Minibinder design against an ASCH domain-containing protein

Target sequence: MTSPAGQQRPLRAFTVHQPYAWSIVHGTKNVENRTRNIAGQYRGLVAIHAGKTFDPTALDFVRDQGDHPPTEPALLRGHIIGVVELVDVTHHHPSSWALPDHLHLVLVNPRPLPTPLPYRGALGLWTPAADTAAAIHAQLRS

Starting binder: DESEEIKEQFGFTEAVLADLLYESVEVDDENELFRYLIKEFGDSNSEEDLKYLAKFLFKEVNQ

The two are predicted to dock like this:
Amino acid sequence: MTSPAGQQRPLRAFTVHQPYAWSIVHGTKNVENRTRNIAGQYRGLVAIHAGKTFDPTALDFVRDQGDHPPTEPALLRGHIIGVVELVDVTHHHPSSWALPDHLHLVLVNPRPLPTPLPYRGALGLWTPAADTAAAIHAQLRS
Amino acid sequence: DESEEIKEQFGFTEAVLADLLYESVEVDDENELFRYLIKEFGDSNSEEDLKYLAKFLFKEVNQ
Repeated sequence: MTSPAGQQRPLRAFTVHQPYAWSIVHGTKNVENRTRNIAGQYRGLVAIHAGKTFDPTALDFVRDQGDHPPTEPALLRGHIIGVVELVDVTHHHPSSWALPDHLHLVLVNPRPLPTPLPYRGALGLWTPAADTAAAIHAQLRS
Repeated sequence: DESEEIKEQFGFTEAVLADLLYESVEVDDENELFRYLIKEFGDSNSEEDLKYLAKFLFKEVNQ
């Protein structure tokens, strides 16, 4: 057994309302917009948690981006649905997903989880429980 | 109104307040929200003020 001090960096996560969470994992959404730098200095693997909310006002914008999410009943909520790599936090990213007057969390390499995991959301960039992180990593290895 | 008072008190733009409301829907525990606000804003705001902010945000997202 390795040190009880926990020397490895934990997997991080953030919560996104549907249908935007779907667009990050399955669609083309390569920027998450936030008014504050929730990630600090963290770069690397991030789990995408689809929150408990569906935002119907987002549908026109999402479709204008060329994304075609399933209808609301088919969108998972309260689940970790995939992983991405957070590679940068910038203010003026050129993506069509980037909103003005926001920070842009730049996301690449989306990977849907074969078995999405039920999980409660939280604010900002948070850390899933260790057993959940292990389950996520196990799915990524297969 | 209360949203305008909050924005003036904390120096929030409309976008910042909307973003906080967006995130606040994910918690069912006002104390969890308060602890997050302490972490995020505690260096420049009193606990008393942030407790008030948590109460406002929690009320707004739970109706």

All structures and outcomes below come from computed predictions, not measurements, and real binding may differ.

Candidate 1. The binder edits were Val16→Tyr + Val27→Gln. Val16, in helix 2, had rested against target Thr35, and Val27, in the following loop, against target Leu123. Following these edits, the complex was predicted to be less stable than with the starting design, which remained the running best. Both contacts survived, and Tyr16 also reached target Arg36. Polar glutamine may have suited the leucine less well than valine, but the two edits could not be separated.

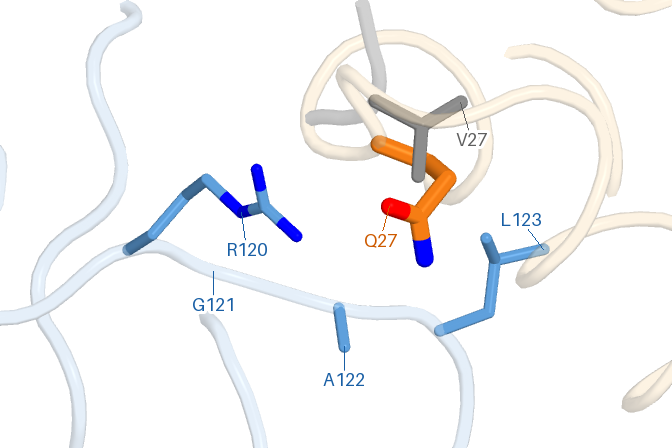
Val27→Gln near target Ala122 and Leu123, with the old side chain gray, the new one orange and target residues blue. Each close-up shows one of several predicted models, with close polar atoms joined by dashes; the text goes by what most predictions agree on, which may be fewer bonds.

Candidate 2. The edits were Ser24→Asn + Glu26→Lys + Tyr36→Phe. Ser24 had only grazed target Leu123, while Glu26 had lain against target Thr15 and Gly51 and hydrogen-bonded to the Lys52 backbone. Tyr36, in helix 3, had hydrogen-bonded to target Arg36 and covered Leu123 and Gly124. The variant was expected to bind far more weakly than the running best. It could not be placed reliably on the target. A positive charge beside target Lys52 and the missing tyrosine hydroxyl were both plausible causes.

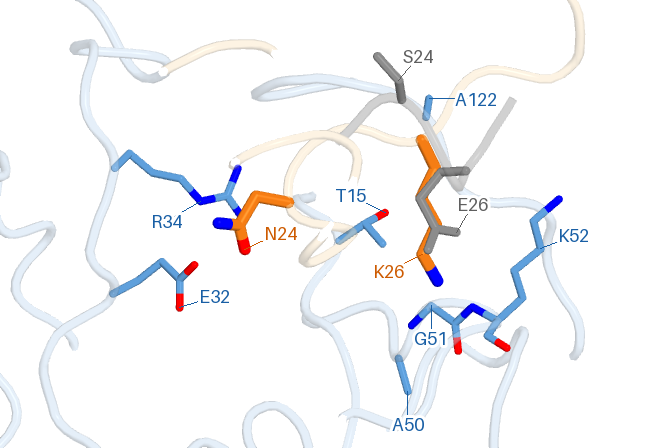
Glu26→Lys and Ser24→Asn, laid onto the earlier design's pose, with target Thr15, Gly51 and Lys52.

Candidate 3. The single edit was Asp19→Thr, in helix 2. Asp19 had hydrogen-bonded to the backbone and side chain of target Thr35 and formed a salt bridge with target Arg36. The edit left the binder's modelled hold on the target much looser. Thr19 still touched Thr35 but made none of those polar bonds, and binder Tyr22 and Glu23 lost their hydrogen bonds to the target backbone. The carboxylate probably anchored this part of the helix in a way a neutral hydroxyl could not.

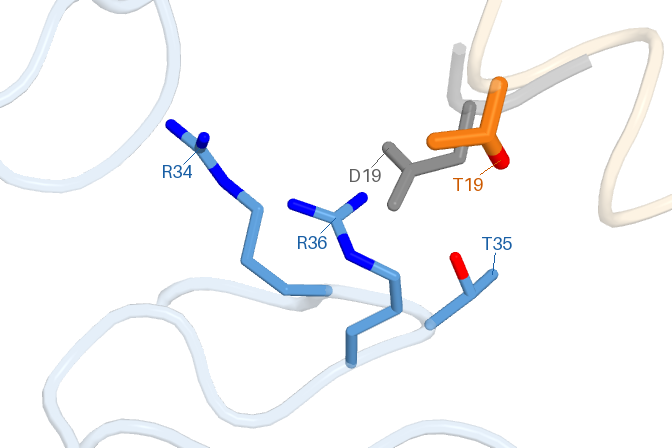
Asp19→Thr with target Arg34, Thr35 and Arg36.

Candidate 4. The edits were Glu23→Ala + Glu40→Gln. Glu23, in helix 2, had formed salt bridges with target Arg34 and Arg36, touched Leu123 and hydrogen-bonded to the Gly124 backbone. Glu40, in helix 3, had also paired with Arg36. Together the edits were a large predicted loss for binding. Gln40 still hydrogen-bonded to Arg36, but Ala23 merely brushed Leu123, and binder Tyr36 lost its bond to Arg36. Removing two acids likely left the arginines poorly compensated.

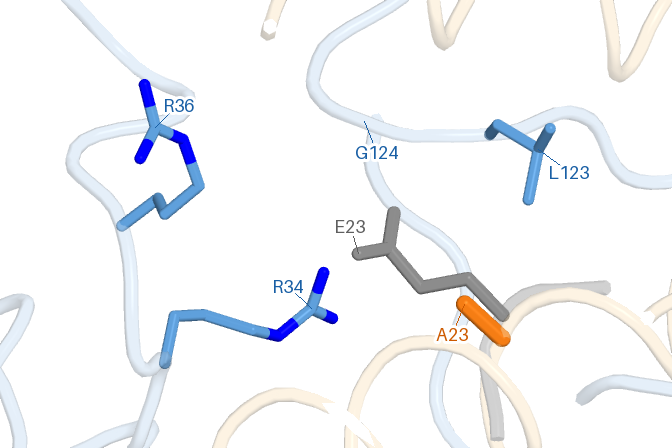
Glu23→Ala with target Arg34, Arg36, Leu123 and Gly124.

Candidate 5. The edits were Tyr22→His + Glu23→Asp + Glu32→Ile. Tyr22, in helix 2, had lain against target His17 and hydrogen-bonded to it. Glu23 had bridged target Arg34 and Arg36, and binder Glu32, in helix 3, had paired with target Arg120. Following these edits, the target was expected to be bound far worse than by the running best. No dependable arrangement of the complex emerged. Histidine and aspartate may have been too short for the original bonds, and isoleucine could form no salt bridge, but no single cause was isolated.

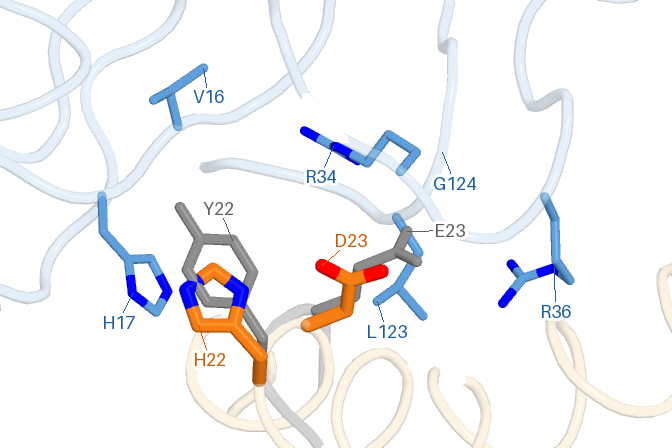
Glu23→Asp and Tyr22→His with target His17, Arg34 and Arg36.

Candidate 6. The edits were Asp19→Glu + Glu26→Pro + Glu40→Tyr. Asp19 had gripped target Thr35 and Arg36, Glu26 the Lys52 backbone, and Glu40 the same arginine. Carrying these edits, the modelled complex appeared far less stable than the running best. The binder's position was too uncertain to assign contacts. Proline may have distorted the end of helix 2, while the other edits lengthened one acid near Arg36 and removed another.

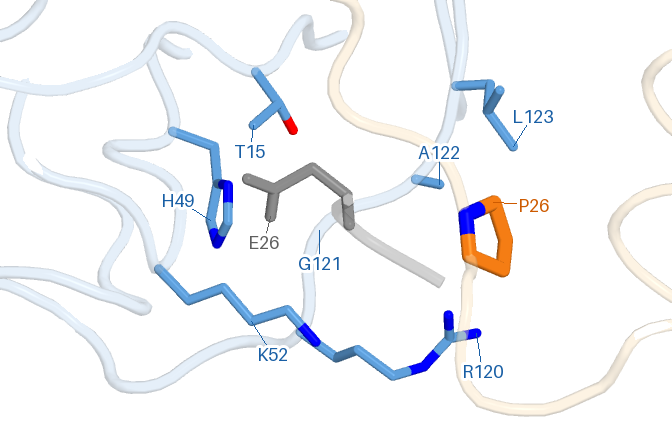
Glu26→Pro, laid onto the earlier design's pose, with target Thr15, His49 and Lys52.

Candidate 7. Glu26→Phe was tried alone, replacing the side chain that had met target Thr15, Gly51 and the Lys52 backbone. Following the edit, the complex was predicted to be about equally stable, and the running best stood. Phe26 lay against target Thr15, Val16 and His17, and binder Tyr22 traded its bond to the His17 backbone for one to target Asp55. The ring's packing apparently offset the lost hydrogen bonding, so an acid was not essential here.

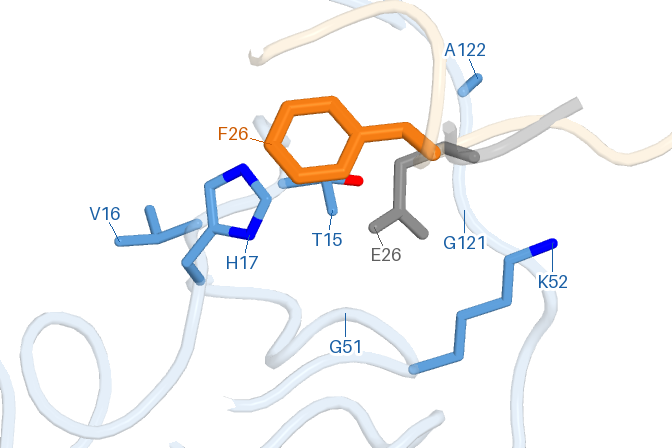
Glu26→Phe with target Thr15, Val16, His17 and Lys52.

Candidate 8. The edits were Glu26→Trp + Glu40→Lys. Glu26 had sat by target Thr15 and Gly51, and Glu40 had formed a salt bridge with target Arg36. Against the running best, this variant was predicted to bind far more weakly. Where it would sit was unclear. Lys40 may have been repelled by Arg36, or tryptophan may have been too large for a site that accepted phenylalanine.

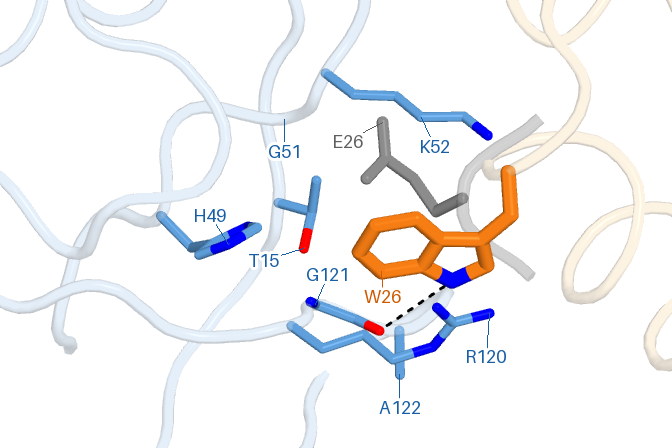
Glu26→Trp with target Thr15, Gly51 and Lys52.

Candidate 9. The edits were Glu26→His + Tyr36→Phe. Glu26 had bonded to the target Lys52 backbone, and binder Tyr36 to target Arg36. The pair left the binder's predicted hold much looser, with no trustworthy placement on the target. Candidate 2 had shared Tyr36→Phe, which cast suspicion on the lost hydroxyl, although both candidates also changed position 26.

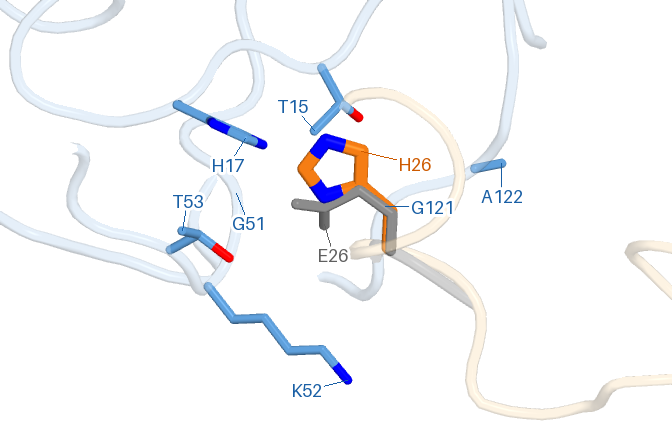
Glu26→His with target Thr15, His17, Gly51 and Lys52.

Candidate 10. The edit was Val25→Lys, near the end of helix 2. Val25 had hydrogen-bonded to target Lys52 through its own backbone. The edit was a predicted gain for binding and entered the running best. Lys25 lay along target His17 and Thr53, and binder Tyr22 shifted toward target Asp55, while Glu23 lost contact with target Leu123 and Gly124. The longer side chain probably helped by covering surface beyond valine's reach, since it formed no salt bridge.

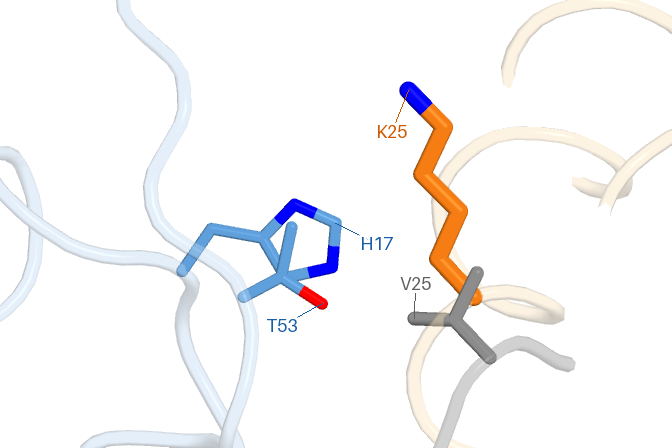
Val25→Lys with target His17 and Thr53.

Candidate 11. The edits were Val16→Glu + Ser24→Ala + Glu40→Gln. In the running best, Val16 had only skimmed target Thr35 and Ser24 target Leu123, while Glu40 had paired with target Arg36. Following these edits, the target was expected to be bound better, and all three were carried forward. Glu16 settled against Thr35, Ala24 remained marginal, and Gln40 hydrogen-bonded to Arg36. Binder Asp19 picked up a salt bridge with Arg36, and Tyr22 returned to the His17 backbone. Alanine may also have steadied helix 2, but no edit could be credited alone. The presence of Gln40 here pointed to Glu23→Ala as the likelier problem in candidate 4.

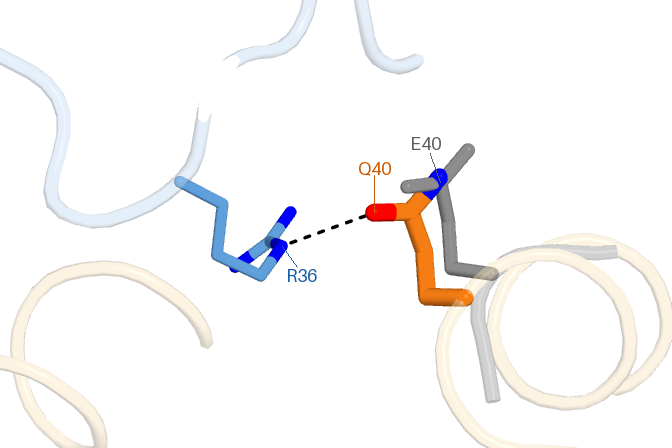
Glu40→Gln with target Arg36.

Candidate 12. The edits were Phe41→Tyr + Asn45→Phe. Phe41, in helix 3, had leaned on target Arg36, and Asn45, in a loop, had made no lasting contact with the target. Carrying both, the computed complex appeared less stable than the running best. Tyr41 still met Arg36 and Phe45 stayed clear of the target, but binder Gln40 lost its hydrogen bond to Arg36. Either edit may have disturbed the end of helix 3.

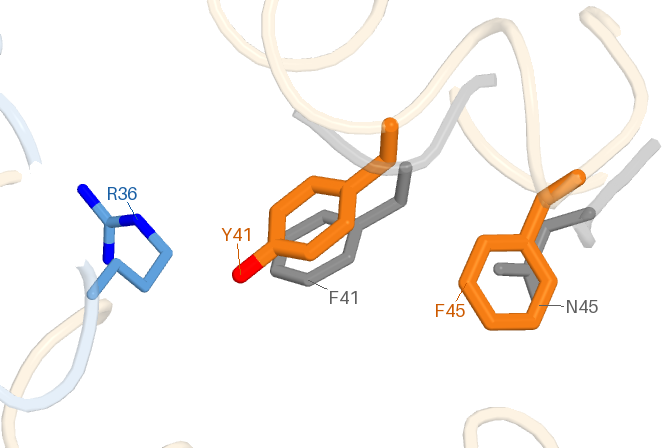
Phe41→Tyr and Asn45→Phe with target Arg36.

Candidate 13. The edits were Glu8→Lys + Phe41→Tyr. Glu8, in helix 1, had lain outside the interface, and Phe41 against target Arg36. Following these edits, the complex was predicted to be about as stable as before, and neither was kept. Lys8 found no partner and Tyr41 hardly reached Arg36, but binder Tyr36 moved against that arginine and Leu33 against target Leu123. Tyrosine thus seemed tolerable at position 41, hinting that Asn45→Phe had been the liability in candidate 12.

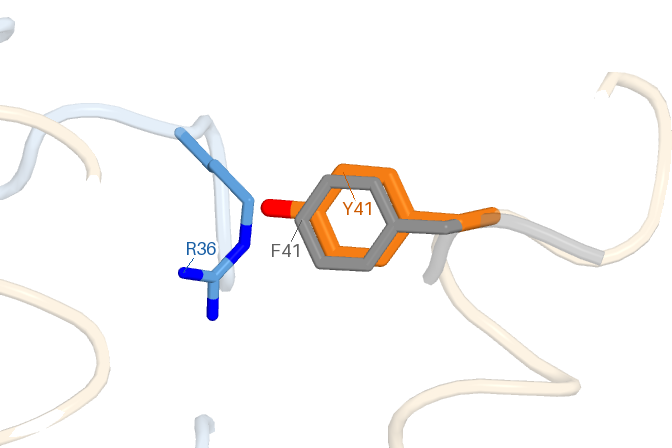
Phe41→Tyr with target Arg36.

Candidate 14. The edits were Glu23→Ser + Asn45→Phe. Glu23 had bridged target Arg34 and Arg36 and touched Leu123, whereas Asn45 had no steady partner on the target. The variant was expected to bind more weakly than the running best. Ser23 only brushed Leu123, and binder Asp19 and Tyr36 lost their bonds to Arg36, although Asp28 gained a salt bridge with target Arg120. As in candidate 4, a short neutral side chain seemed unable to hold the arginines, though Phe45 may have contributed.

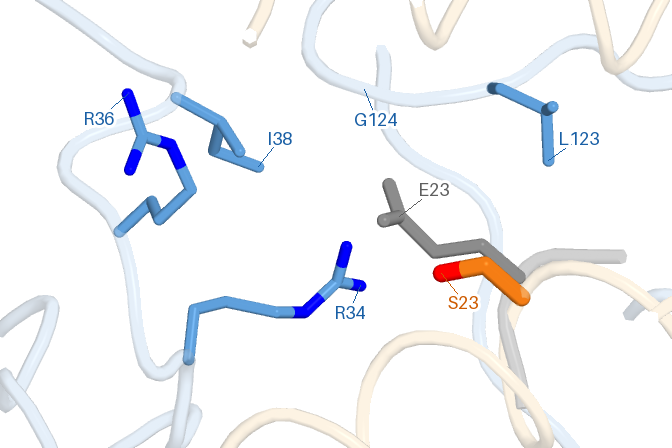
Glu23→Ser with target Arg34, Arg36 and Leu123.

Candidate 15. The edits were Asp1→Ser + Phe58→Leu, at the binder's N-terminus and in helix 4. Neither old residue had been in steady contact with the target. The pair left the modelled hold on the target tighter, and both joined the running best. The new residues also stayed off the interface, and the only added contact was binder Glu26 against target Lys52. The contacts did not explain the gain, which may have come through the binder's own fold.

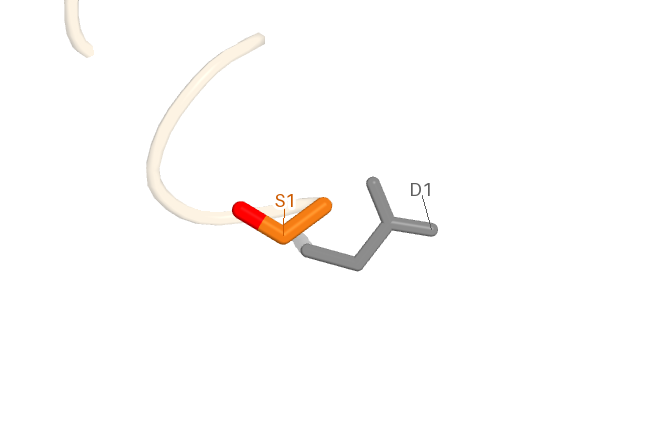
Asp1→Ser, with no target residue close enough to be drawn.

Candidate 16. The edit was Tyr22→Phe. Tyr22 had rested on target His17, bonding to that residue's backbone with its side chain and to His17 with its own backbone. The edit was a large predicted loss for binding and was dropped. Phe22 kept the ring contact without the hydrogen bonds, and binder Asp19, Lys25 and Gln40 lost packing against target Arg34, His17 and Arg36, respectively. Since only the hydroxyl was removed, it probably helped set the position of helix 2.

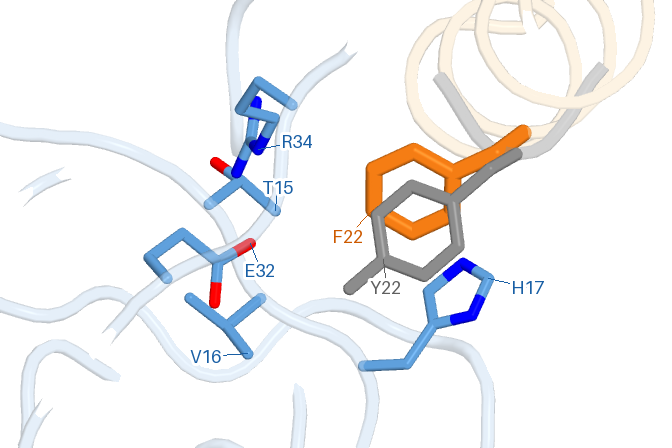
Tyr22→Phe with target Thr15, Val16 and His17.

The best design overall was candidate 15, carrying Asp1→Ser + Val16→Glu + Ser24→Ala + Val25→Lys + Glu40→Gln + Phe58→Leu. It was predicted to bind far better than the starting design, with a confidently modelled interface.

Final binder: SESEEIKEQFGFTEAELADLLYEAKEVDDENELFRYLIKQFGDSNSEEDLKYLAKFLLKEVNQ

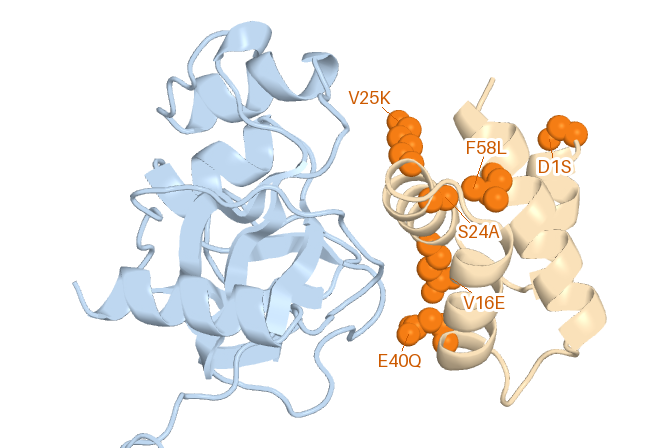
The whole final complex, with the target pale blue, the binder pale orange and side chains that differ from the start as orange spheres.

Against this target, the predictions favored a polar interface carried by binder helices 2 and 3. The clearest preferences, from single edits, were Asp19 to hydrogen-bond with target Thr35, Tyr22 with its hydroxyl at target His17, and the long side chain of Lys25 along that histidine. Combined edits also supported Glu23, an acid long enough to bridge target Arg34 and Arg36, and binder Tyr36, which bonded to Arg36 and covered Leu123 and Gly124. Position 26 accepted either glutamate, bonding around target His17, Lys52 and Thr53, or phenylalanine. Near target Arg36, position 40 worked with glutamine or glutamate and position 41 with an aromatic ring. Binder Val27 against target Leu123 and Glu32 against target Arg120 were retained but never tested alone.

The predictions argued against losing the carboxylate at binder position 19 or the hydroxyl at 22, and against shortening Glu23. On evidence from combined edits only, they also disfavored Phe36, Phe45, lysine or tyrosine at 40, and lysine, histidine, proline or tryptophan at 26.